The target was a cyclophilin-like domain-containing protein from Helicobacter.

Target sequence: MQIQMQFQGKSFVLTLENNAAARDFYALLPLALSFSDYVGKEKIARLDKSLSTQESGEYDPQSGDFFYFAPWGNVGIFYAKQPPYKGLVKLGAPKAEKESFITHLKAQKQDFILTIEKYPGREKNESLSRVF

Starting minibinder: QDLSDRIDRLEAQSVVRRLAEGRAVGASDEDIARFLRWHVRVFDRDPRLRRHLRAEIARDPEIAELYREIFQ

Modelled complex:
Amino acid sequence: MQIQMQFQGKSFVLTLENNAAARDFYALLPLALSFSDYVGKEKIARLDKSLSTQESGEYDPQSGDFFYFAPWGNVGIFYAKQPPYKGLVKLGAPKAEKESFITHLKAQKQDFILTIEKYPGREKNESLSRVF
Amino acid sequence: QDLSDRIDRLEAQSVVRRLAEGRAVGASDEDIARFLRWHVRVFDRDPRLRRHLRAEIARDPEIAELYREIFQ
Repeated sequence: MQIQMQFQGKSFVLTLENNAAARDFYALLPLALSFSDYVGKEKIARLDKSLSTQESGEYDPQSGDFFYFAPWGNVGIFYAKQPPYKGLVKLGAPKAEKESFITHLKAQKQDFILTIEKYPGREKNESLSRVF
Repeated sequence: QDLSDRIDRLEAQSVVRRLAEGRAVGASDEDIARFLRWHVRVFDRDPRLRRHLRAEIARDPEIAELYREIFQ
């Protein structure tokens, strides 16, 4: 499963994990979410739908990781290193251009809209069909 | 200097704000306590951040009480 994130004039492709939360998230797409900064290390957005999770040990997050935080019902993206947190669920990570993705996240000094869709998207395939 | 200290204070304030948001969305008392414990431990690694977080906790009576319960 791959997704495309678009915000502030740039697009990035992420590869999703093979877990229940990531599959539930994929099924909700497309989404447009308002992201805000948290503690200079994360961009976070509320998700109105609960994702299926299996709480397990601690995951050690890396910069660029896309995650779900069930107790608050939010998704987020790390752009700096944070210690492990019990119950934090990894949803995915950048397929490529990780450093550019992190830099673009860091550059956002105000809240921003991030759109998320399945990759390759239906519109991309539809555009090829309509060339005729 | 002053700008760096202001940034550290705003980060500490955002932790306290997130605790309030957690209560508003129905996070459990256990999740609230775990969230506070984790951030206290993380911020304690840097004396400036430690100071700011402790000050912000002290300004919120409900969070100050929770802090005492966790770290007493």

Every structure and binding effect here was computed rather than measured, so take each as a prediction.

## Step 1: Positions 18, 31 and 35

Following R18->D + D31->N + F35->H in the binder, predicted binding was sharply reduced. R18 had rested against the target's Y38, I44 and W72, with a hydrogen bond to N74 and a backbone hydrogen bond to W72. D31 had touched target P71, while F35 sat among the target's Y38, F69 and W72.

The variant could not be placed reliably, but a short acid and a polar ring plausibly made poor partners for this aromatic surface. The starting design remained the parent sequence, the best so far.

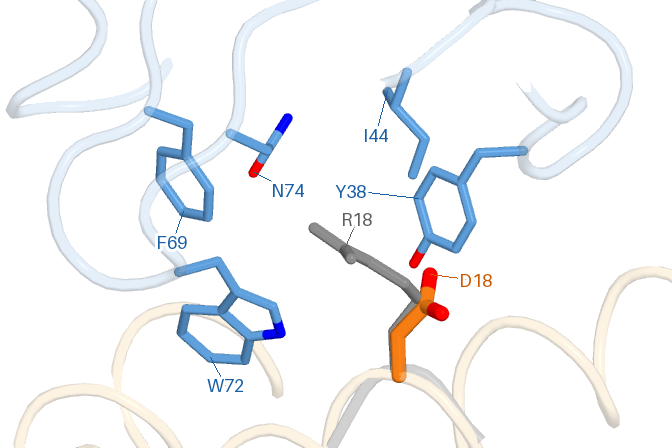
R18->D laid onto the parent's pose, with the old side chain gray, the new one orange, and target Y38, I44, F69, W72 and N74 blue. The close-ups each come from a single predicted structure, whose polar contacts are dashed; the text goes by what most predictions agree on, which may be fewer bonds.

## Step 2: Positions 14, 24 and 65

With S14->E + A24->E + E65->A, affinity was expected to increase. On the binder's first helix, S14 had touched target Y38. The longer glutamate kept that contact, reached target V39 and hydrogen-bonded to its backbone, which may have outweighed the like charge of target D37 nearby. Positions 24 and 65 made no lasting contact, though their contribution could not be separated out. All three swaps were carried forward.

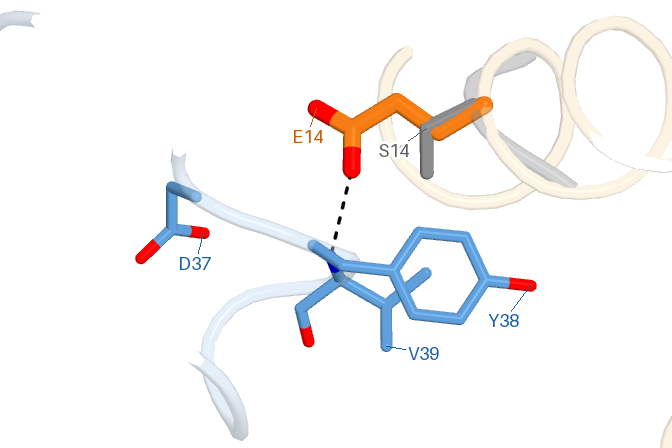
S14->E beside target D37, Y38 and V39.

## Step 3: Positions 11 and 38

When E11->Y + W38->Y was introduced into the parent sequence, modelled binding was greatly weakened. E11 had touched target V39. W38, on the binder's second helix, had spread across the target loop at Q82, P83 and Y85, hydrogen-bonding to the backbone of P84. No dependable complex emerged. Tyrosine is smaller and holds its hydrogen-bond donor elsewhere, so it may have been unable to do both jobs.

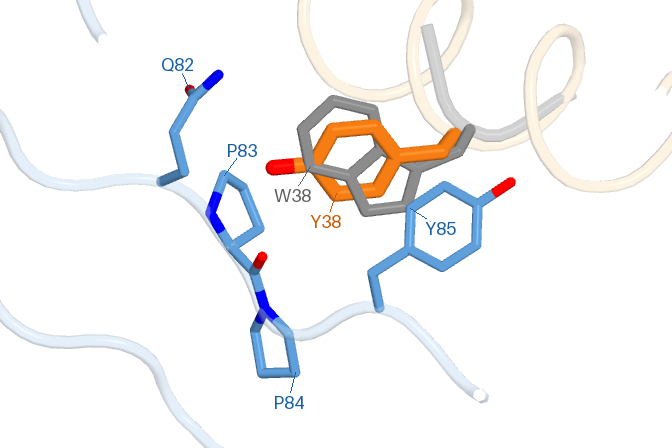
W38->Y laid onto the parent's pose, with target Q82, P83, P84 and Y85.

## Step 4: Positions 25 and 56

Variant V25->A + E56->A was predicted to be strongly affinity-lowering. The binder's V25 had leaned on target W72, whereas E56, on the third helix, had no regular partner on the target. The new binding geometry was uncertain, but trimming valine to a methyl group probably took away useful hydrophobic cover from the tryptophan.

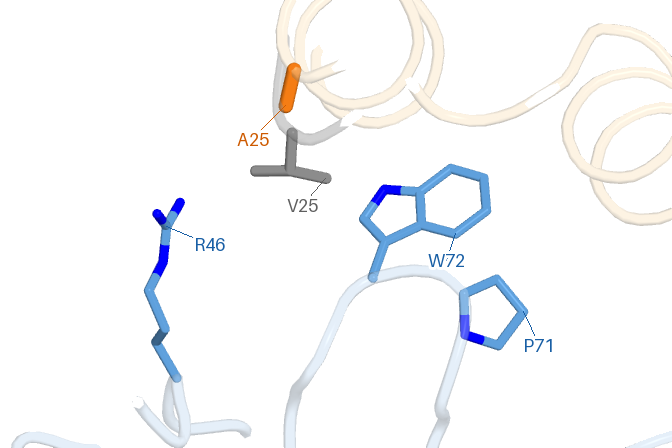
V25->A overlaid on the parent's pose, near target R46, P71 and W72.

## Step 5: Positions 11, 25, 34 and 50

Computationally, the binder carrying E11->Y + V25->I + R34->D + R50->G bound more favorably than the parent sequence. Y11 extended the contact with target V39 to G40, and I25 kept a branched hydrocarbon against target W72. R34 had lain on target Y85, close to the like charge of K86; D34 only grazed them, but removed that repulsion. Position 50 stayed out of the interface.

Elsewhere, binder E30 gained a salt bridge to target K86, and binder F43 met target V39. All four swaps were kept, with none earning sole credit. The presence of Y11 here also pointed to W38->Y as the likelier problem in step 3.

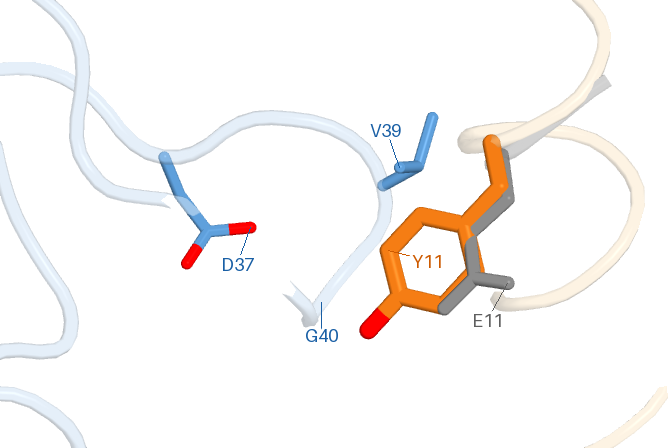
E11->Y beside target D37, V39 and G40.

## Step 6: Positions 15 and 25

The predicted effect of V15->A + I25->Q on binding, judged against the new parent sequence, was a large reduction. V15 had only brushed target Y38 and V39, while I25 had pressed on target W72. There was no trustworthy pose to inspect. Together with step 4, though, this suggested that position 25 needed both bulk and hydrophobicity, with alanine lacking the first and glutamine the second.

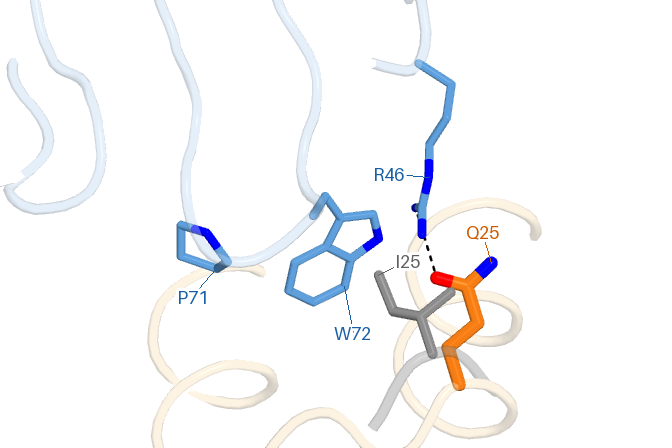
I25->Q near target R46, P71 and W72.

## Step 7: Positions 31, 35, 38 and 39

Following D31->W + F35->H + W38->L + H39->Y, computed binding fell steeply. These swaps rewrote the contact face of the second helix. D31 had met target P71, F35 the target's F69 and W72, and W38 the target loop around P83, while H39 had hydrogen-bonded to target Y38. Leucine cannot supply tryptophan's side-chain hydrogen bond, but with so many changes and no settled pose, the cause stayed open.

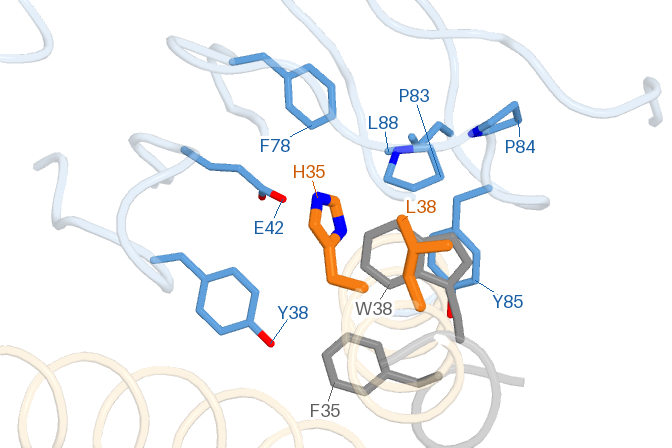
W38->L + F35->H laid onto the parent's pose, with target residues including Y38, P83, P84 and Y85.

## Step 8: Positions 18, 38 and 39

With R18->W + W38->S + H39->W, affinity was expected to decrease sharply. Serine removed the broad ring that had covered the target's Q82, P83 and Y85. Meanwhile, bulky tryptophans replaced the residues that had hydrogen-bonded to target N74 and Y38. No convincing arrangement was found, and aromatic bulk added elsewhere apparently could not make up for those specific fits.

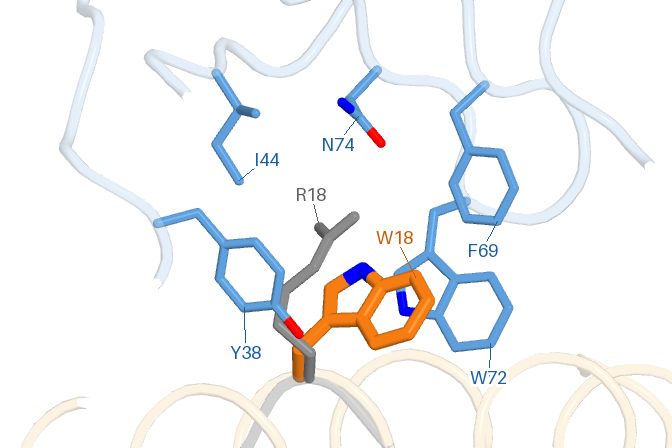
R18->W overlaid on the parent's pose, among target Y38, I44, F69, W72 and N74.

## Step 9: Positions 21, 31, 35 and 42

When E21->N + D31->T + F35->Y + V42->E went into the parent sequence, predicted binding was much weakened. E21 had formed a salt bridge with target R46, and D31 and V42 had rested on target P71 and P83, respectively. The new contacts could not be established. Possible costs included losing the charge pair, pushing a hydroxyl toward target F69 and W72, and setting an acid against a nonpolar proline ring.

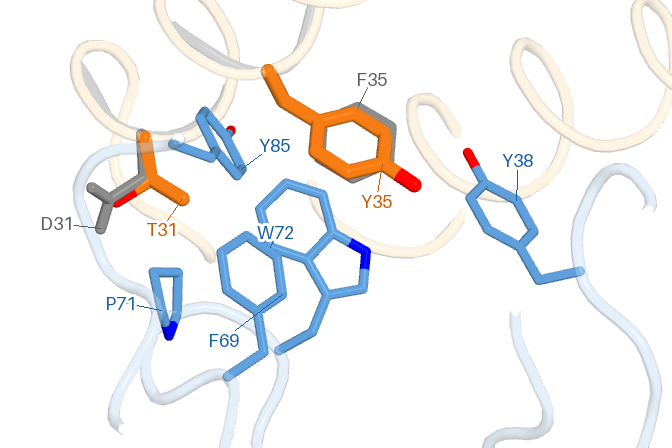
F35->Y + D31->T laid onto the parent's pose, with target Y38, F69, P71, W72 and Y85.

## Step 10: Positions 27, 34 and 35

Variant A27->D + D34->E + F35->L was modelled as strongly affinity-lowering. A27, in a binder loop, had skimmed target P71 and W72, and D34 had skimmed target Y85 and K86. F35 had been more firmly engaged, against target F69 and W72. The variant's placement was unresolved. Leucine may have been a poor substitute for a flat ring, although the new charge at 27 could also have hurt.

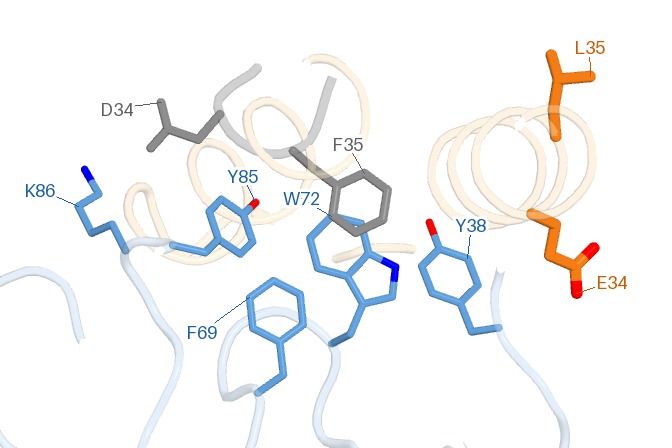
F35->L + D34->E overlaid on the parent's pose, with target Y38, F69, W72, Y85 and K86.

## Step 11: Positions 11, 15, 18 and 35

Computationally, the binder carrying Y11->L + V15->N + R18->E + F35->M bound far less favorably than the parent sequence. It gave up the rings that had faced target V39 and G40 on one side and F69 and W72 on the other. It also made position 15 polar and reversed the charge of the residue that had bonded to target N74. Without a reliable model of the complex, any of these could have contributed.

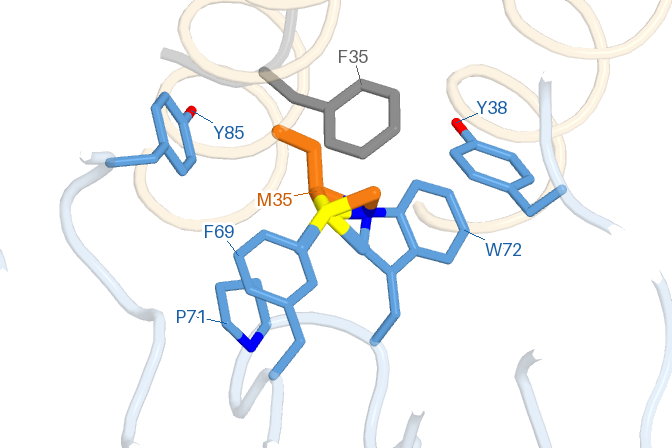
F35->M among target Y38, F69, P71, W72 and Y85.

## Step 12: Positions 35 and 42

The computed effect of F35->V + V42->I on binding was a large reduction. I42 still met target P83, and V35 touched target F69, P71, W72 and Y85, but the backbone hydrogen bond to Y85 disappeared. Farther off, the binder's R18, E30 and F43 lost their respective contacts with target I44, K86 and V39. That pattern suggested that the phenylalanine helped seat the whole binder, though I42 may have shared responsibility.

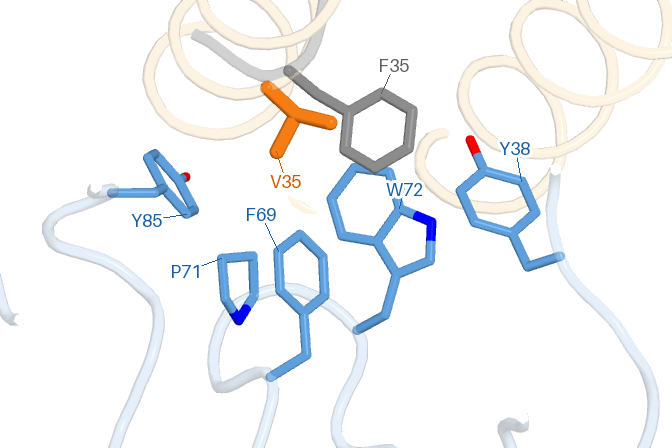
F35->V beside target Y38, F69, P71, W72 and Y85.

## Step 13: Positions 9 and 10

Following R9->Q + L10->R, predicted binding was enhanced. The pair moved a positive charge one place along the binder's first helix and made that stretch more polar. Neither position touched the target consistently, before or after, so the contacts did not explain the gain. Both swaps joined the parent sequence.

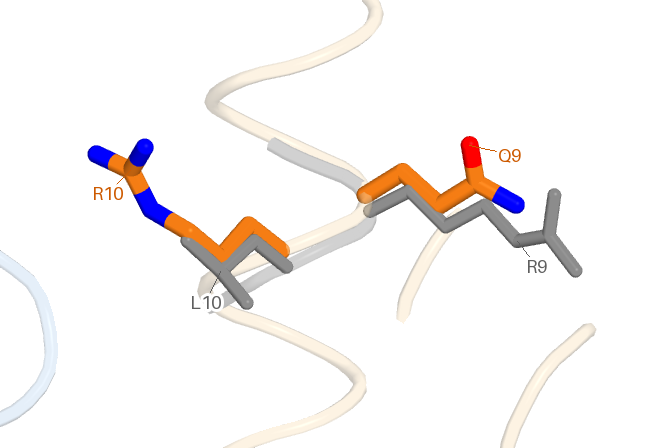
R9->Q + L10->R, with no target residue close enough to draw.

## Step 14: Positions 11, 14 and 18

With Y11->E + E14->M + R18->H, affinity was expected to decrease. E11 held on to target V39 but lost G40. M14 escaped the like charge of target D37 while giving up the hydrogen bond to the V39 backbone. H18 retained target Y38 and W72, including the backbone bond, but no longer reached I44 or N74. Much of the packing survived, which may be why the loss was milder than the earlier ones.

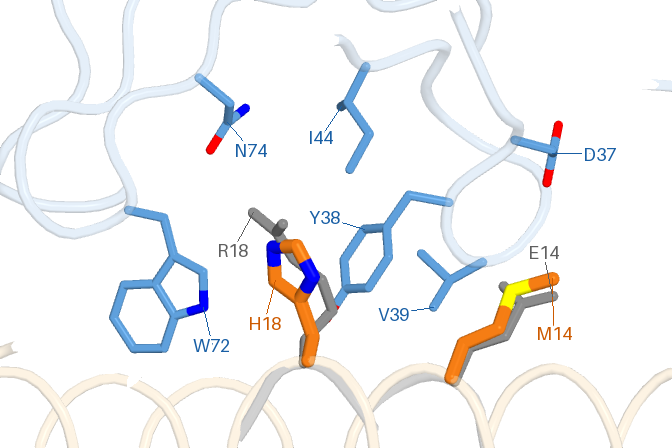
R18->H + E14->M with target D37, Y38, V39, I44, W72 and N74.

## Step 15: Positions 21 and 34

When E21->R + D34->P was introduced, modelled binding was severely weakened. In this parent sequence, E21 only grazed target W72, and D34 the target's Y85 and K86, so direct contacts explained little. The variant found no clear position on the target. Proline may have distorted the second helix just before binder F35, or arginine may have been repelled by target R46, the earlier partner of E21.

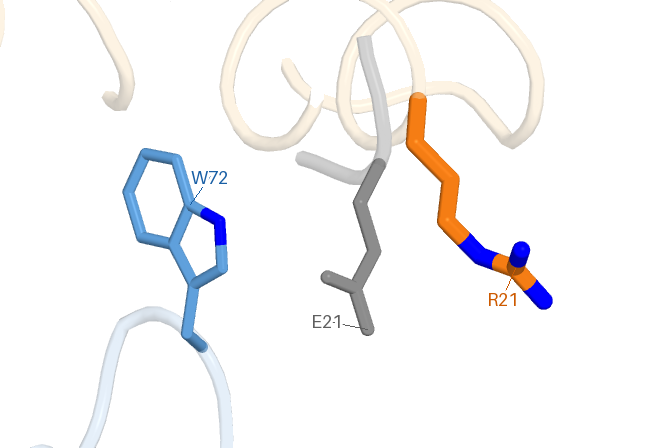
E21->R laid onto the parent's pose, near target W72.

## Step 16: Positions 14 and 43

Variant E14->L + F43->N was predicted to lower affinity greatly. L14 touched target V39, but lacked glutamate's hydrogen bond to that backbone and its contact with Y38. N43 let go of target V39 altogether. The binder's Y11, R18 and W38 also parted from target G40, I44 and Q82, respectively, suggesting that a poorer fit around V39 loosened the wider interface.

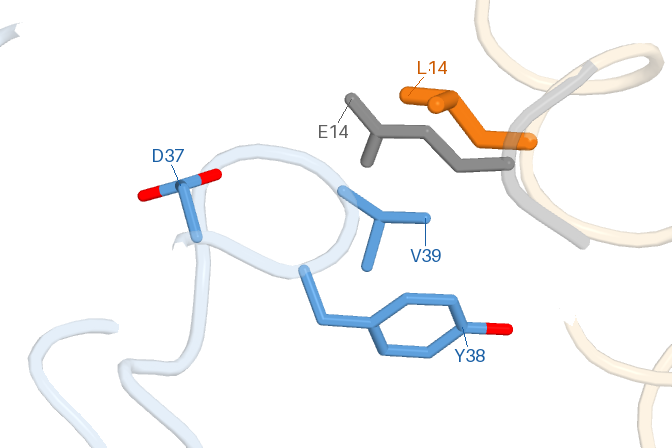
E14->L beside target D37, Y38 and V39.

## Step 17: Positions 22 and 39

Computationally, the binder carrying G22->L + H39->N bound much less favorably than the parent sequence. G22 had lightly touched target W72, and H39 had both rested on and hydrogen-bonded to target Y38. The resulting pose was too uncertain to read. Leucine may have crowded the tryptophan, while asparagine may have fallen short of the tyrosine.

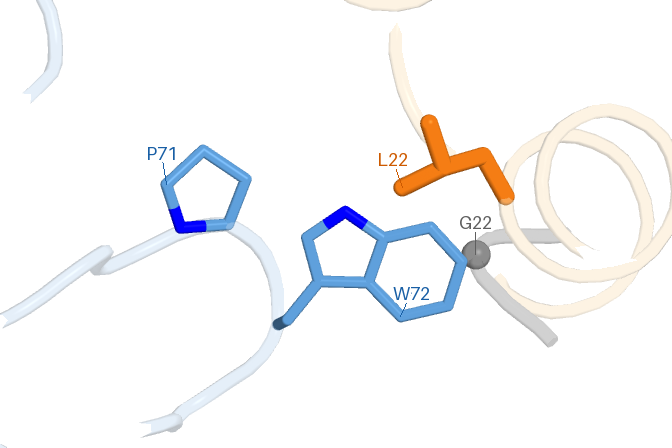
G22->L near target P71 and W72.

## What the predictions favored

The best design came from step 13 and was predicted to bind far better than the start. It carried S14->E + A24->E + E65->A from step 2, E11->Y + V25->I + R34->D + R50->G from step 5, and finally R9->Q + L10->R.

Final sequence: QDLSDRIDQRYAQEVVRRLAEGREIGASDEDIADFLRWHVRVFDRDPRLGRHLRAEIARDPEIAALYREIFQ

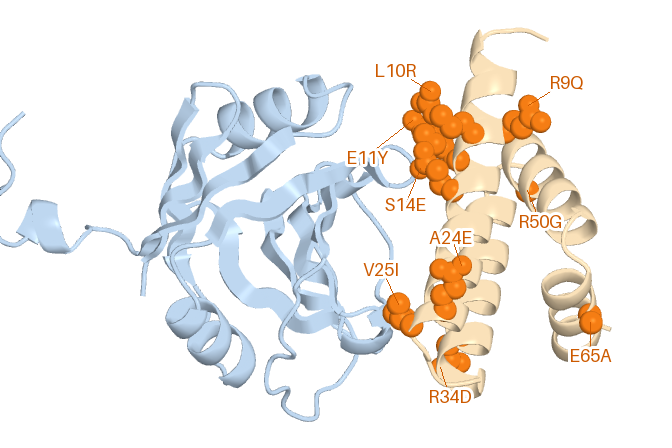
The final complex, with the target pale blue, the binder pale orange, and side chains that differ from the start as orange spheres.

So what did this target want? Swaps always came in groups, so the preferences at single positions remained inferences. Around target W72 and F69, the predictions favored hydrophobic cover from the binder: phenylalanine at 35 and valine or isoleucine at 25, alongside the unchanged I32. Against the target loop from Q82 to Y85, they favored binder W38, with its broad ring and hydrogen bond, supported by a nonpolar V42.

Around target Y38 and V39, they favored packing combined with hydrogen bonds. The binder's long R18 reached target I44 and N74, its H39 bonded to target Y38, and its E14 bonded to the target backbone at V39, while aromatic residues at 11 and 43 lay against that valine.

The predictions argued against replacing the binder's R18, F35, W38 or H39, even with similar residues, and against making position 25 small or polar. More tentatively, they discouraged bulk at 22, proline in the second helix, and positive charge facing the target's R46 or K86.